# Nanobody variants against an NTF2 fold immunity protein

The target was an NTF2 fold immunity protein domain-containing protein from Pseudomonadota.

Target sequence: MNERESPIQPMEPFDAQAFTLQFATLMNEWEAAFCAAWRAHGETYIHGAEEAIMAQYREKHEAIQRRYREQYREIFVRYCTDKVRKYGGPDGPMSAGMPTQYDGLNAETPCLCVQKNKNRIEVTWDIKTAILPRKIMFIILRRQQQWRIDSYKYQFTNETTWNNGIL

Starting nanobody, numbered sequentially along the chain: EVQLVESGGGLVQAGGSLRLSCAASGFTFSGSVMGWYRQAPGKQRVVVASITSEGTGYYANSVKGRFTISRDNAKNTVYLQMNSLKPEDTAVYYCARGYPFRFRPLDSWGQGTQVTVSS

In silico complex, binder last:
Amino acid sequence: MNERESPIQPMEPFDAQAFTLQFATLMNEWEAAFCAAWRAHGETYIHGAEEAIMAQYREKHEAIQRRYREQYREIFVRYCTDKVRKYGGPDGPMSAGMPTQYDGLNAETPCLCVQKNKNRIEVTWDIKTAILPRKIMFIILRRQQQWRIDSYKYQFTNETTWNNGIL
Amino acid sequence: EVQLVESGGGLVQAGGSLRLSCAASGFTFSGSVMGWYRQAPGKQRVVVASITSEGTGYYANSVKGRFTISRDNAKNTVYLQMNSLKPEDTAVYYCARGYPFRFRPLDSWGQGTQVTVSS
Repeated sequence: MNERESPIQPMEPFDAQAFTLQFATLMNEWEAAFCAAWRAHGETYIHGAEEAIMAQYREKHEAIQRRYREQYREIFVRYCTDKVRKYGGPDGPMSAGMPTQYDGLNAETPCLCVQKNKNRIEVTWDIKTAILPRKIMFIILRRQQQWRIDSYKYQFTNETTWNNGIL
Repeated sequence: EVQLVESGGGLVQAGGSLRLSCAASGFTFSGSVMGWYRQAPGKQRVVVASITSEGTGYYANSVKGRFTISRDNAKNTVYLQMNSLKPEDTAVYYCARGYPFRFRPLDSWGQGTQVTVSS
């Protein structure tokens, strides 16, 4: 049966390379901003301060956590599968550091995109930064006619081991 | 609780050498990537070397060939051998747990160790 709202359209090609680039870019920006906000807030800590000051410090800490949780969840739901995850996920513990998780992944980074079957694409980015050079392989699955990142693995340059990443 | 204690800094003449140590506790050291960072006065903290859990070291271009990162998993310690030191290497040096872990922001830094290289 035809769709009620529009004529049937051919399925547009999915640009897995652009999709993972967009995801990594947003995640790096989010992580850098969260890390900066966390550092700036930590610098306001006053050891031994009055109860009222410490309560204010804790409330601002919670507000920062809520703000960056909302942003993280928005990125996650847009780009990643909604499977139940033992580790990570949109409601899992947040963390941030430097360098960021996808540091060095940009439009000029060498990329190999391989469609394994009609429902699975593997996108491997070869990050050649001086620090932490590595390949990152995103595993993208099609579910309900939507492509989403399901997981990633990484392999440091000059090592053969692939490690499971945590989304 | 994660603790990182840097040591081995000092004052040296240009061309000299120093070996930094970082004693780590409060996490599974042998499975972690470790890094050395430095912060010069008025500048941002930047990574200068990293080492994987398997022992592979990587270096910023400014220190490649002069610095060597290593680790001793039995002692939960990471080292930075610094040779052919230059005045521009003057900084406070920090170790940290690095990629691929998610870790708490900056409050997991140690106190650092000062390296001063005179011309």

All structures and binding effects here were computed, and only experiments could confirm them.

## 1. Y99→F

Computed binding went down with Y99→F in CDR3, leaving the starting nanobody as the incumbent, or best design so far. The tyrosine had rested against target Q101, L132 and R134. Phenylalanine keeps the ring but lacks the hydroxyl, which may have mattered beside the polar Q101 and R134. The variant could not be placed reliably on the target, so this remained an inference.

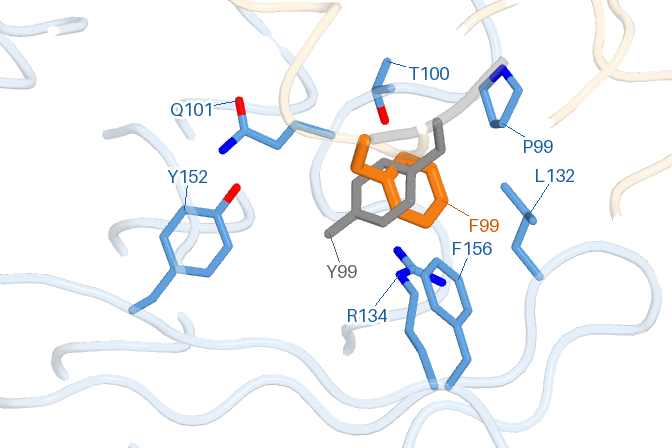
Binder Y99→F, with the old side chain in gray, the new one in orange and target residues, including Q101, L132 and R134, in blue. These views use one predicted model apiece and draw its polar contacts as dashes; some don't hold up in repeat predictions, and the text doesn't count them.

## 2. Y58→W

The design carrying Y58→W in CDR2 was predicted to bind more weakly than the incumbent and was dropped. Binder Y58 had lain against target P133 and hydrogen-bonded to the backbone of target T157. No dependable complex emerged with tryptophan, whose fused rings may have been too bulky for this spot.

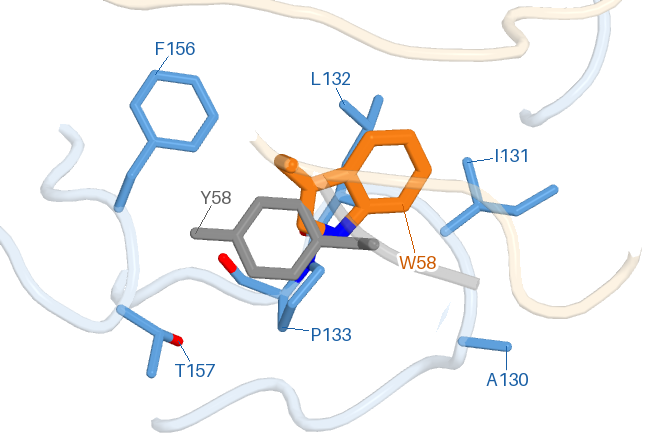
Binder Y58→W beside target I131, L132, P133 and T157.

## 3. R102→F

Making R102→F in CDR3 lowered computed binding, and the incumbent stayed. The arginine had contacted target S95 and formed a hydrogen bond with the backbone of target I166, both loop residues. A rigid phenyl ring cannot donate such a bond, a plausible cause of the loss, although the variant's own position on the target was uncertain.

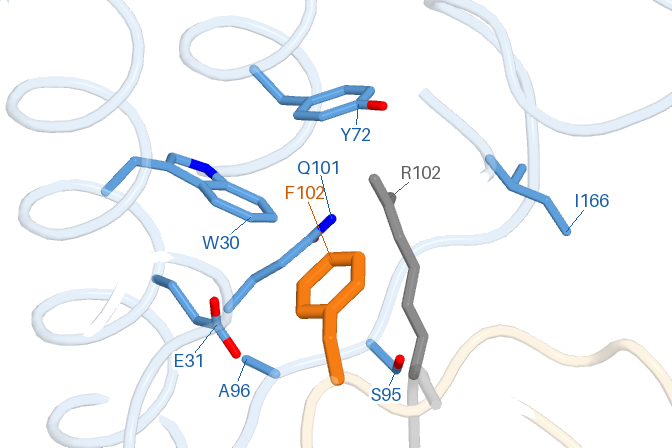
Binder R102→F among target Y72, S95, A96 and I166.

## 4. Y58→D + P105→I

With Y58→D + P105→I, in CDR2 and CDR3, computed binding fell and neither replacement was kept. Aspartate put a short, charged side chain where a ring had met target P133, while binder P105 had only grazed target A96. Either lost ring packing or a change in CDR3 shape could have been responsible, but there was no trustworthy model of the complex to consult.

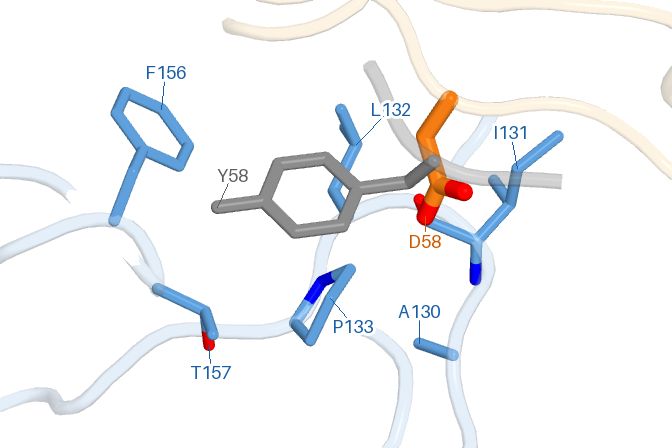
Binder Y58→D near target P133, F156 and T157.

## 5. G98→S + R104→N

The CDR3 pair G98→S + R104→N was predicted to bind much more tightly, and this design became the incumbent. Binder G98 had made no consistent contact, whereas serine brushed target L132. At binder position 104, arginine had grazed target A96, and asparagine lightly touched S95, A96 and G97.

Such marginal contacts did little to explain so large a gain. Elsewhere, binder R45 gained contact with target M98, and binder F101 with target T100 and Q101. Binder Y99 and P100 lost their packing with target Q101 and Y154, respectively. Replacing a flexible glycine may have steadied CDR3, but neither replacement was tested alone.

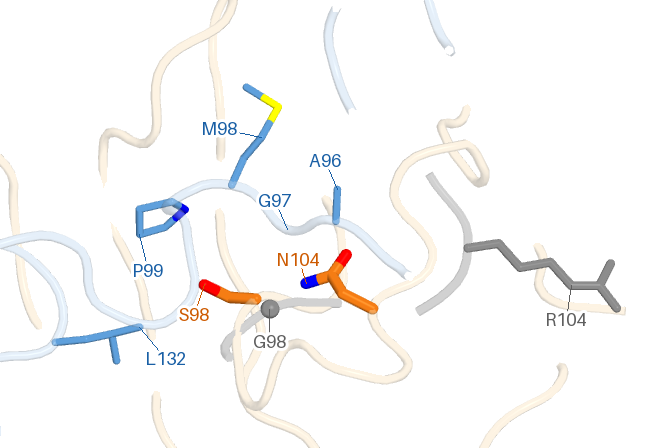
Binder G98→S + R104→N with target A96, G97 and L132.

## 6. Y58→I + F101→Q

Computed binding dropped sharply with Y58→I + F101→Q, so the incumbent held. In it, binder Y58 lay against the nonpolar target stretch I131, L132 and P133. Binder F101, in CDR3, contacted target P99, T100 and Q101, and its backbone hydrogen-bonded to target S95. The variant had no reliable binding arrangement. Losing aromatic surface was a likely cause, though the cost could not be divided between the sites.

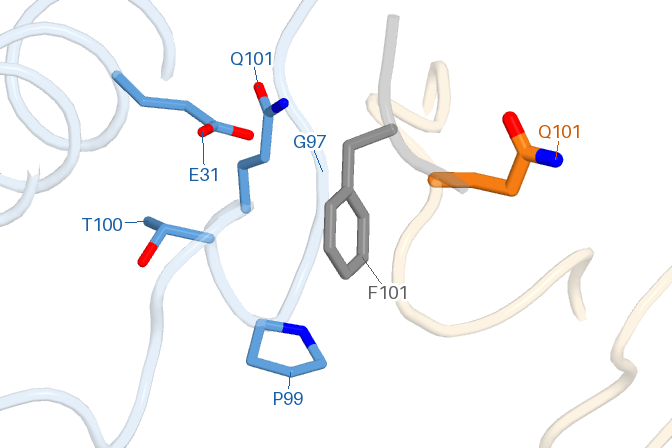
Binder F101→Q alongside target P99, T100 and Q101.

## 7. P100→S

The single CDR3 replacement P100→S gave a design predicted to bind far more weakly, and it was discarded. The proline had made only glancing contact with target Y154, and the serine variant could not be positioned with confidence. Direct contacts did not account for the drop. Because proline restricts the backbone, it may have helped hold neighboring binder Y99 and F101 in place.

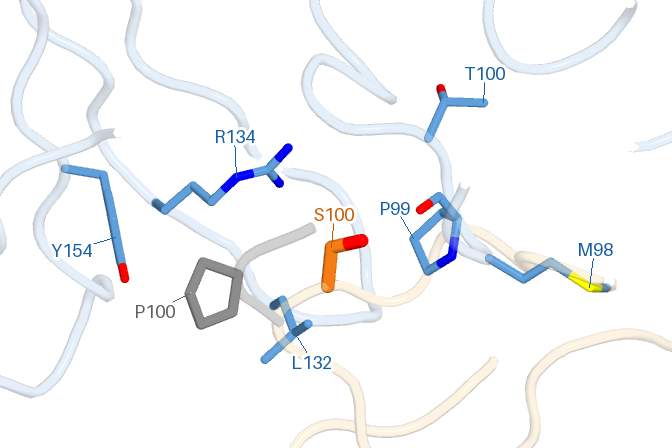
Binder P100→S with target L132, R134 and Y154.

## 8. S50→Y + Y58→H

Combining S50→Y + Y58→H in CDR2 sent computed binding far below that of the incumbent, which was retained. Binder S50 had touched target L132, and tyrosine also reached P99 and I131. Histidine at binder position 58 kept target L132 and P133 but lost I131.

The nanobody also shifted. Its P100 settled against target Y154 and its R102 hydrogen-bonded to target Q101, while its R45 left target M98 and its F101 left target T100 and Q101. Extra bulk at position 50 may have forced the move, though the more polar ring at 58 could also have contributed.

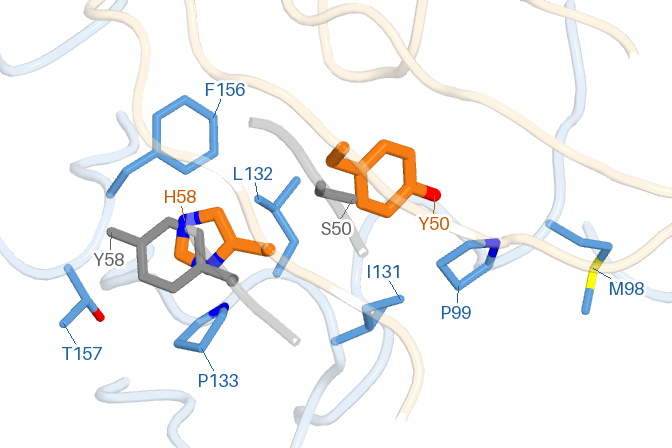
Binder S50→Y + Y58→H near target P99, I131, L132 and P133.

## 9. Y58→D + N104→Y

Much weaker binding was predicted for Y58→D + N104→Y, and both replacements were left behind. Aspartate introduced a charge where binder Y58 had covered the nonpolar target residues I131, L132 and P133. Tyrosine added bulk where binder N104 had skimmed the target loop from S95 to G97. No credible complex was obtained. Both designs containing Y58→D lost ground, consistent with a poor site for a carboxylate, but each carried another replacement.

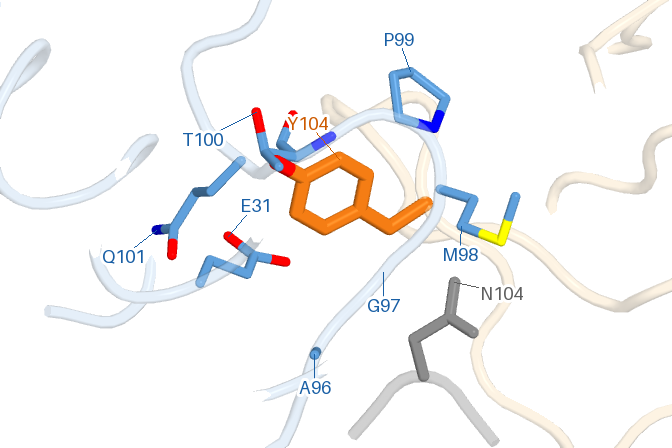
Binder N104→Y beside target E31 and the loop from A96 to Q101.

## 10. V33→W

Computed binding went down steeply with V33→W in CDR1, and the incumbent was unchanged. Valine had fitted against target L132 and F156. Tryptophan is also hydrophobic but much larger, so crowding was a reasonable explanation, although the variant's placement was too uncertain to show it.

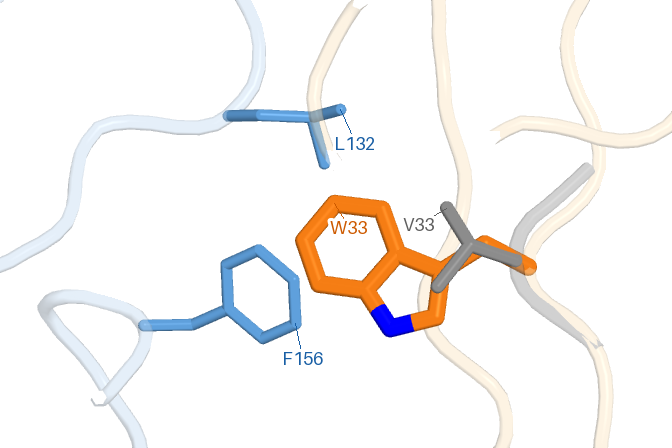
Binder V33→W next to target L132 and F156.

## 11. E54→R

Computed binding went up with E54→R in CDR2, which joined G98→S + R104→N in the new incumbent. The glutamate had hydrogen-bonded to target T161 but sat against the like charge of target E159. Arginine formed a salt bridge with E159, contacted T161 and hydrogen-bonded to target N163.

Exchanging repulsion for attraction probably drove the gain. It came despite binder F101 losing its packing with target T100 and Q101, and binder F103 with target I166.

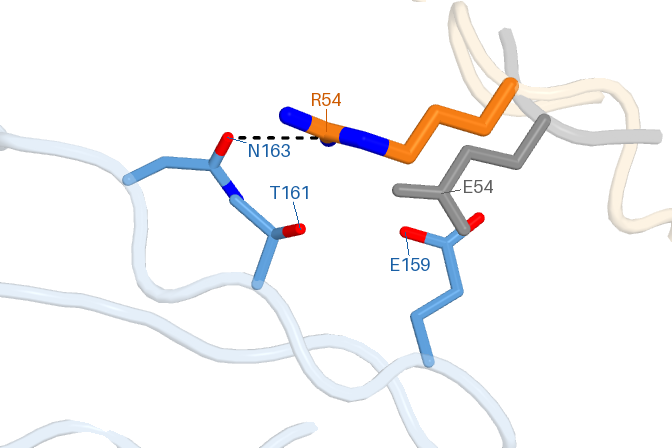
Binder E54→R with target E159, T161 and N163.

## 12. R54→N + R102→L

The design with R54→N + R102→L was predicted to bind more weakly and did not displace the incumbent. Binder N54 hydrogen-bonded to target E159, but the salt bridge and the contacts with target T161 and N163 were gone. At binder position 102, a backbone hydrogen bond to target S95 gave way to leucine packing against target I166. Binder V33 also lost target L132. Either arginine, or both, could have accounted for the difference.

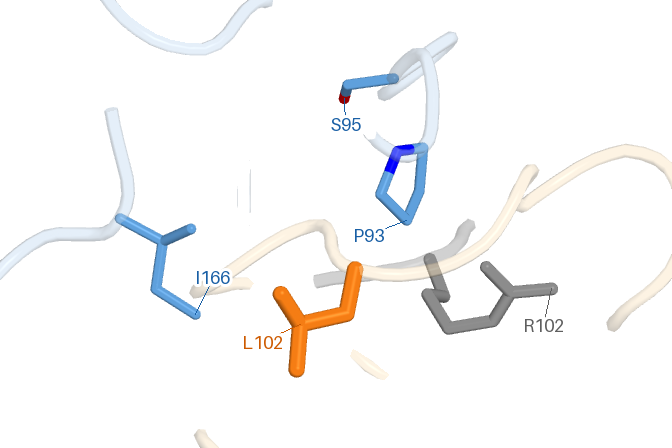
Binder R102→L near target P93, S95 and I166.

## 13. Y58→F + N104→R

Tighter binding was predicted for Y58→F + N104→R, and both replacements entered the incumbent. Phenylalanine gave up the tyrosine's contacts with target I131 and L132 and its hydrogen bond to the T157 backbone, lying instead against P133, F156 and T157. Where binder N104 had only grazed target A96, arginine made a salt bridge with E31 on a target helix, touched G97 and hydrogen-bonded to the P99 backbone.

Binder V47 gained contact with target P99, binder F101 met target E31, and binder Y99 hydrogen-bonded to target Q101. Binder V33 lost target L132, and framework Y37 and R45 lost target M98. The starting nanobody also had R104, without the salt bridge, so that residue's role apparently depended on its surroundings. Neither replacement could be credited alone.

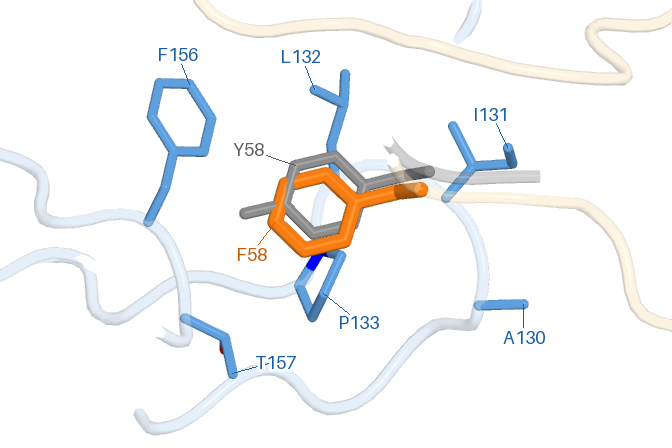
Binder Y58→F beside target P133, F156 and T157.

## 14. S98→G + R104→P

With S98→G + R104→P, computed binding fell a long way and the incumbent stood. Neither new residue contacted the target consistently, so the serine's light touch on target L132 disappeared along with the arginine's interactions with target E31, G97 and P99. The nanobody moved, and its V47, Y99 and F101 lost the contacts gained in design 13. Both replacements alter backbone freedom, so a reshaped CDR3 may have compounded the loss of charge.

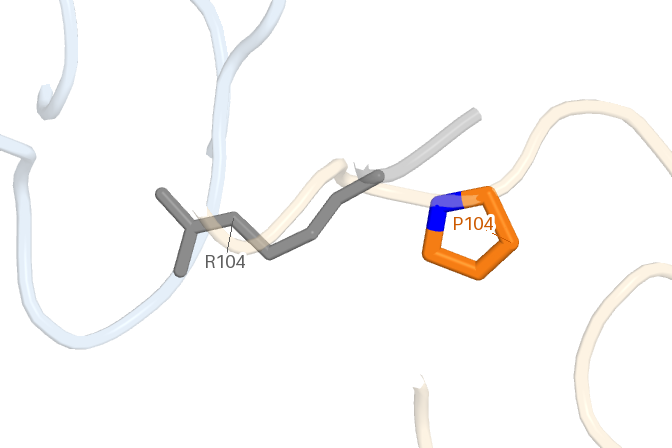
Close-up of binder R104→P.

## 15. S98→G + R104→K

The related pair S98→G + R104→K was predicted to bind much more weakly than the incumbent and was not kept. Glycine again made no lasting contact. Lysine preserved the positive charge but lay against target S95 and A96 without bridging to E31. Binder Y99 lost its hydrogen bond to target Q101, and binder F101 lost target E31 and S95.

Lysine may be a poor substitute for arginine's broad, hydrogen-bonding guanidinium group. However, designs 14 and 15 shared S98→G, which could equally have driven both losses.

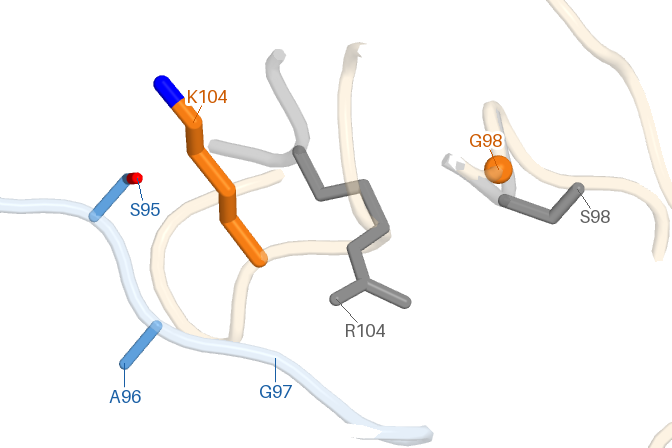
Binder S98→G + R104→K with target S95, A96 and G97.

## 16. V33→I + Y59→R

Computed binding went down heavily with V33→I + Y59→R, in CDR1 and CDR2, and the incumbent remained. Local contacts offered no explanation: isoleucine met target F156 as valine had, and arginine, like tyrosine, only brushed target A130 and I131. Farther away, binder V47 lost target P99, binder F101 lost target E31, and binder Y99 no longer hydrogen-bonded to target Q101. Which replacement caused this was unresolved.

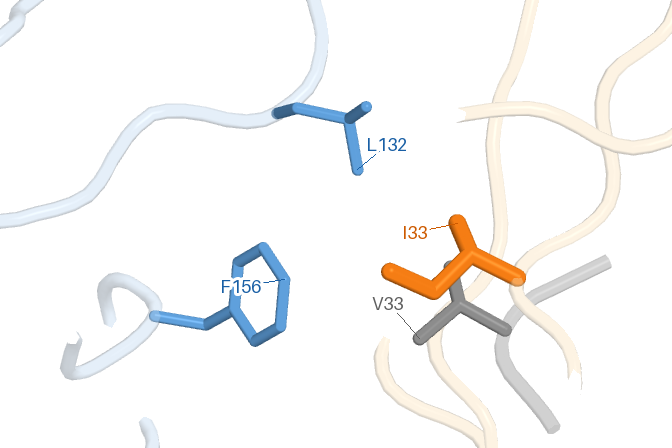
Binder V33→I next to target L132 and F156.

## Overall result and what the predictions favored

Design 13 was the best overall and was predicted to bind far more tightly than the starting nanobody. Its net replacements were E54→R + Y58→F + G98→S, since position 104 had returned to arginine.

Final sequence: EVQLVESGGGLVQAGGSLRLSCAASGFTFSGSVMGWYRQAPGKQRVVVASITSRGTGFYANSVKGRFTISRDNAKNTVYLQMNSLKPEDTAVYYCARSYPFRFRPLDSWGQGTQVTVSS

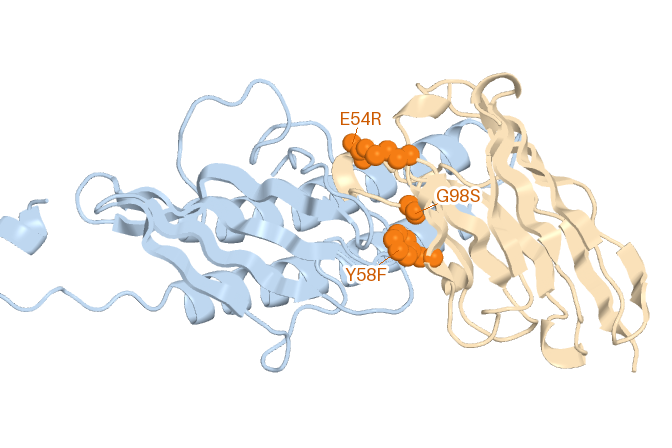
The final complex, with the target in pale blue, the binder in pale orange and the side chains that differ from the start as orange spheres.

In CDR1 and CDR2, the predictions favored compact side chains at binder positions 33 and 50, against target F156 and L132, and a phenylalanine or tyrosine ring at 58, against target P133. Framework V47 added nonpolar contact with target P99 and I131. Around target E159, they favored hydrogen bonds from binder T52 and T56, with arginine at 54. In the final model, R54 touched target E159 and T161 without the salt bridge, so removing the like charge may have mattered as much as pairing with it.

In CDR3, the favored arrangement had binder Y99 hydrogen-bonding to target Q101 and R134, and the binder's F101 and F103 rings against target E31 and I166, respectively. Arginine suited binder position 102, where it hydrogen-bonded to target Y72 and loop backbones, and position 104, where it paired with target E31. Binder L106 and D107 met target W38 but were never varied. Serine at binder position 98 and proline at 100 were favored despite little direct contact, possibly because they shaped the loop.

Taken singly, tryptophan at binder position 33 or 58, phenylalanine at 99 or 102, serine at 100 and glutamate at 54 were all disfavored. With less certainty, because they came in pairs, the predictions also argued against bulk at 50, a nonaromatic side chain at 58 or 101, and glycine at 98.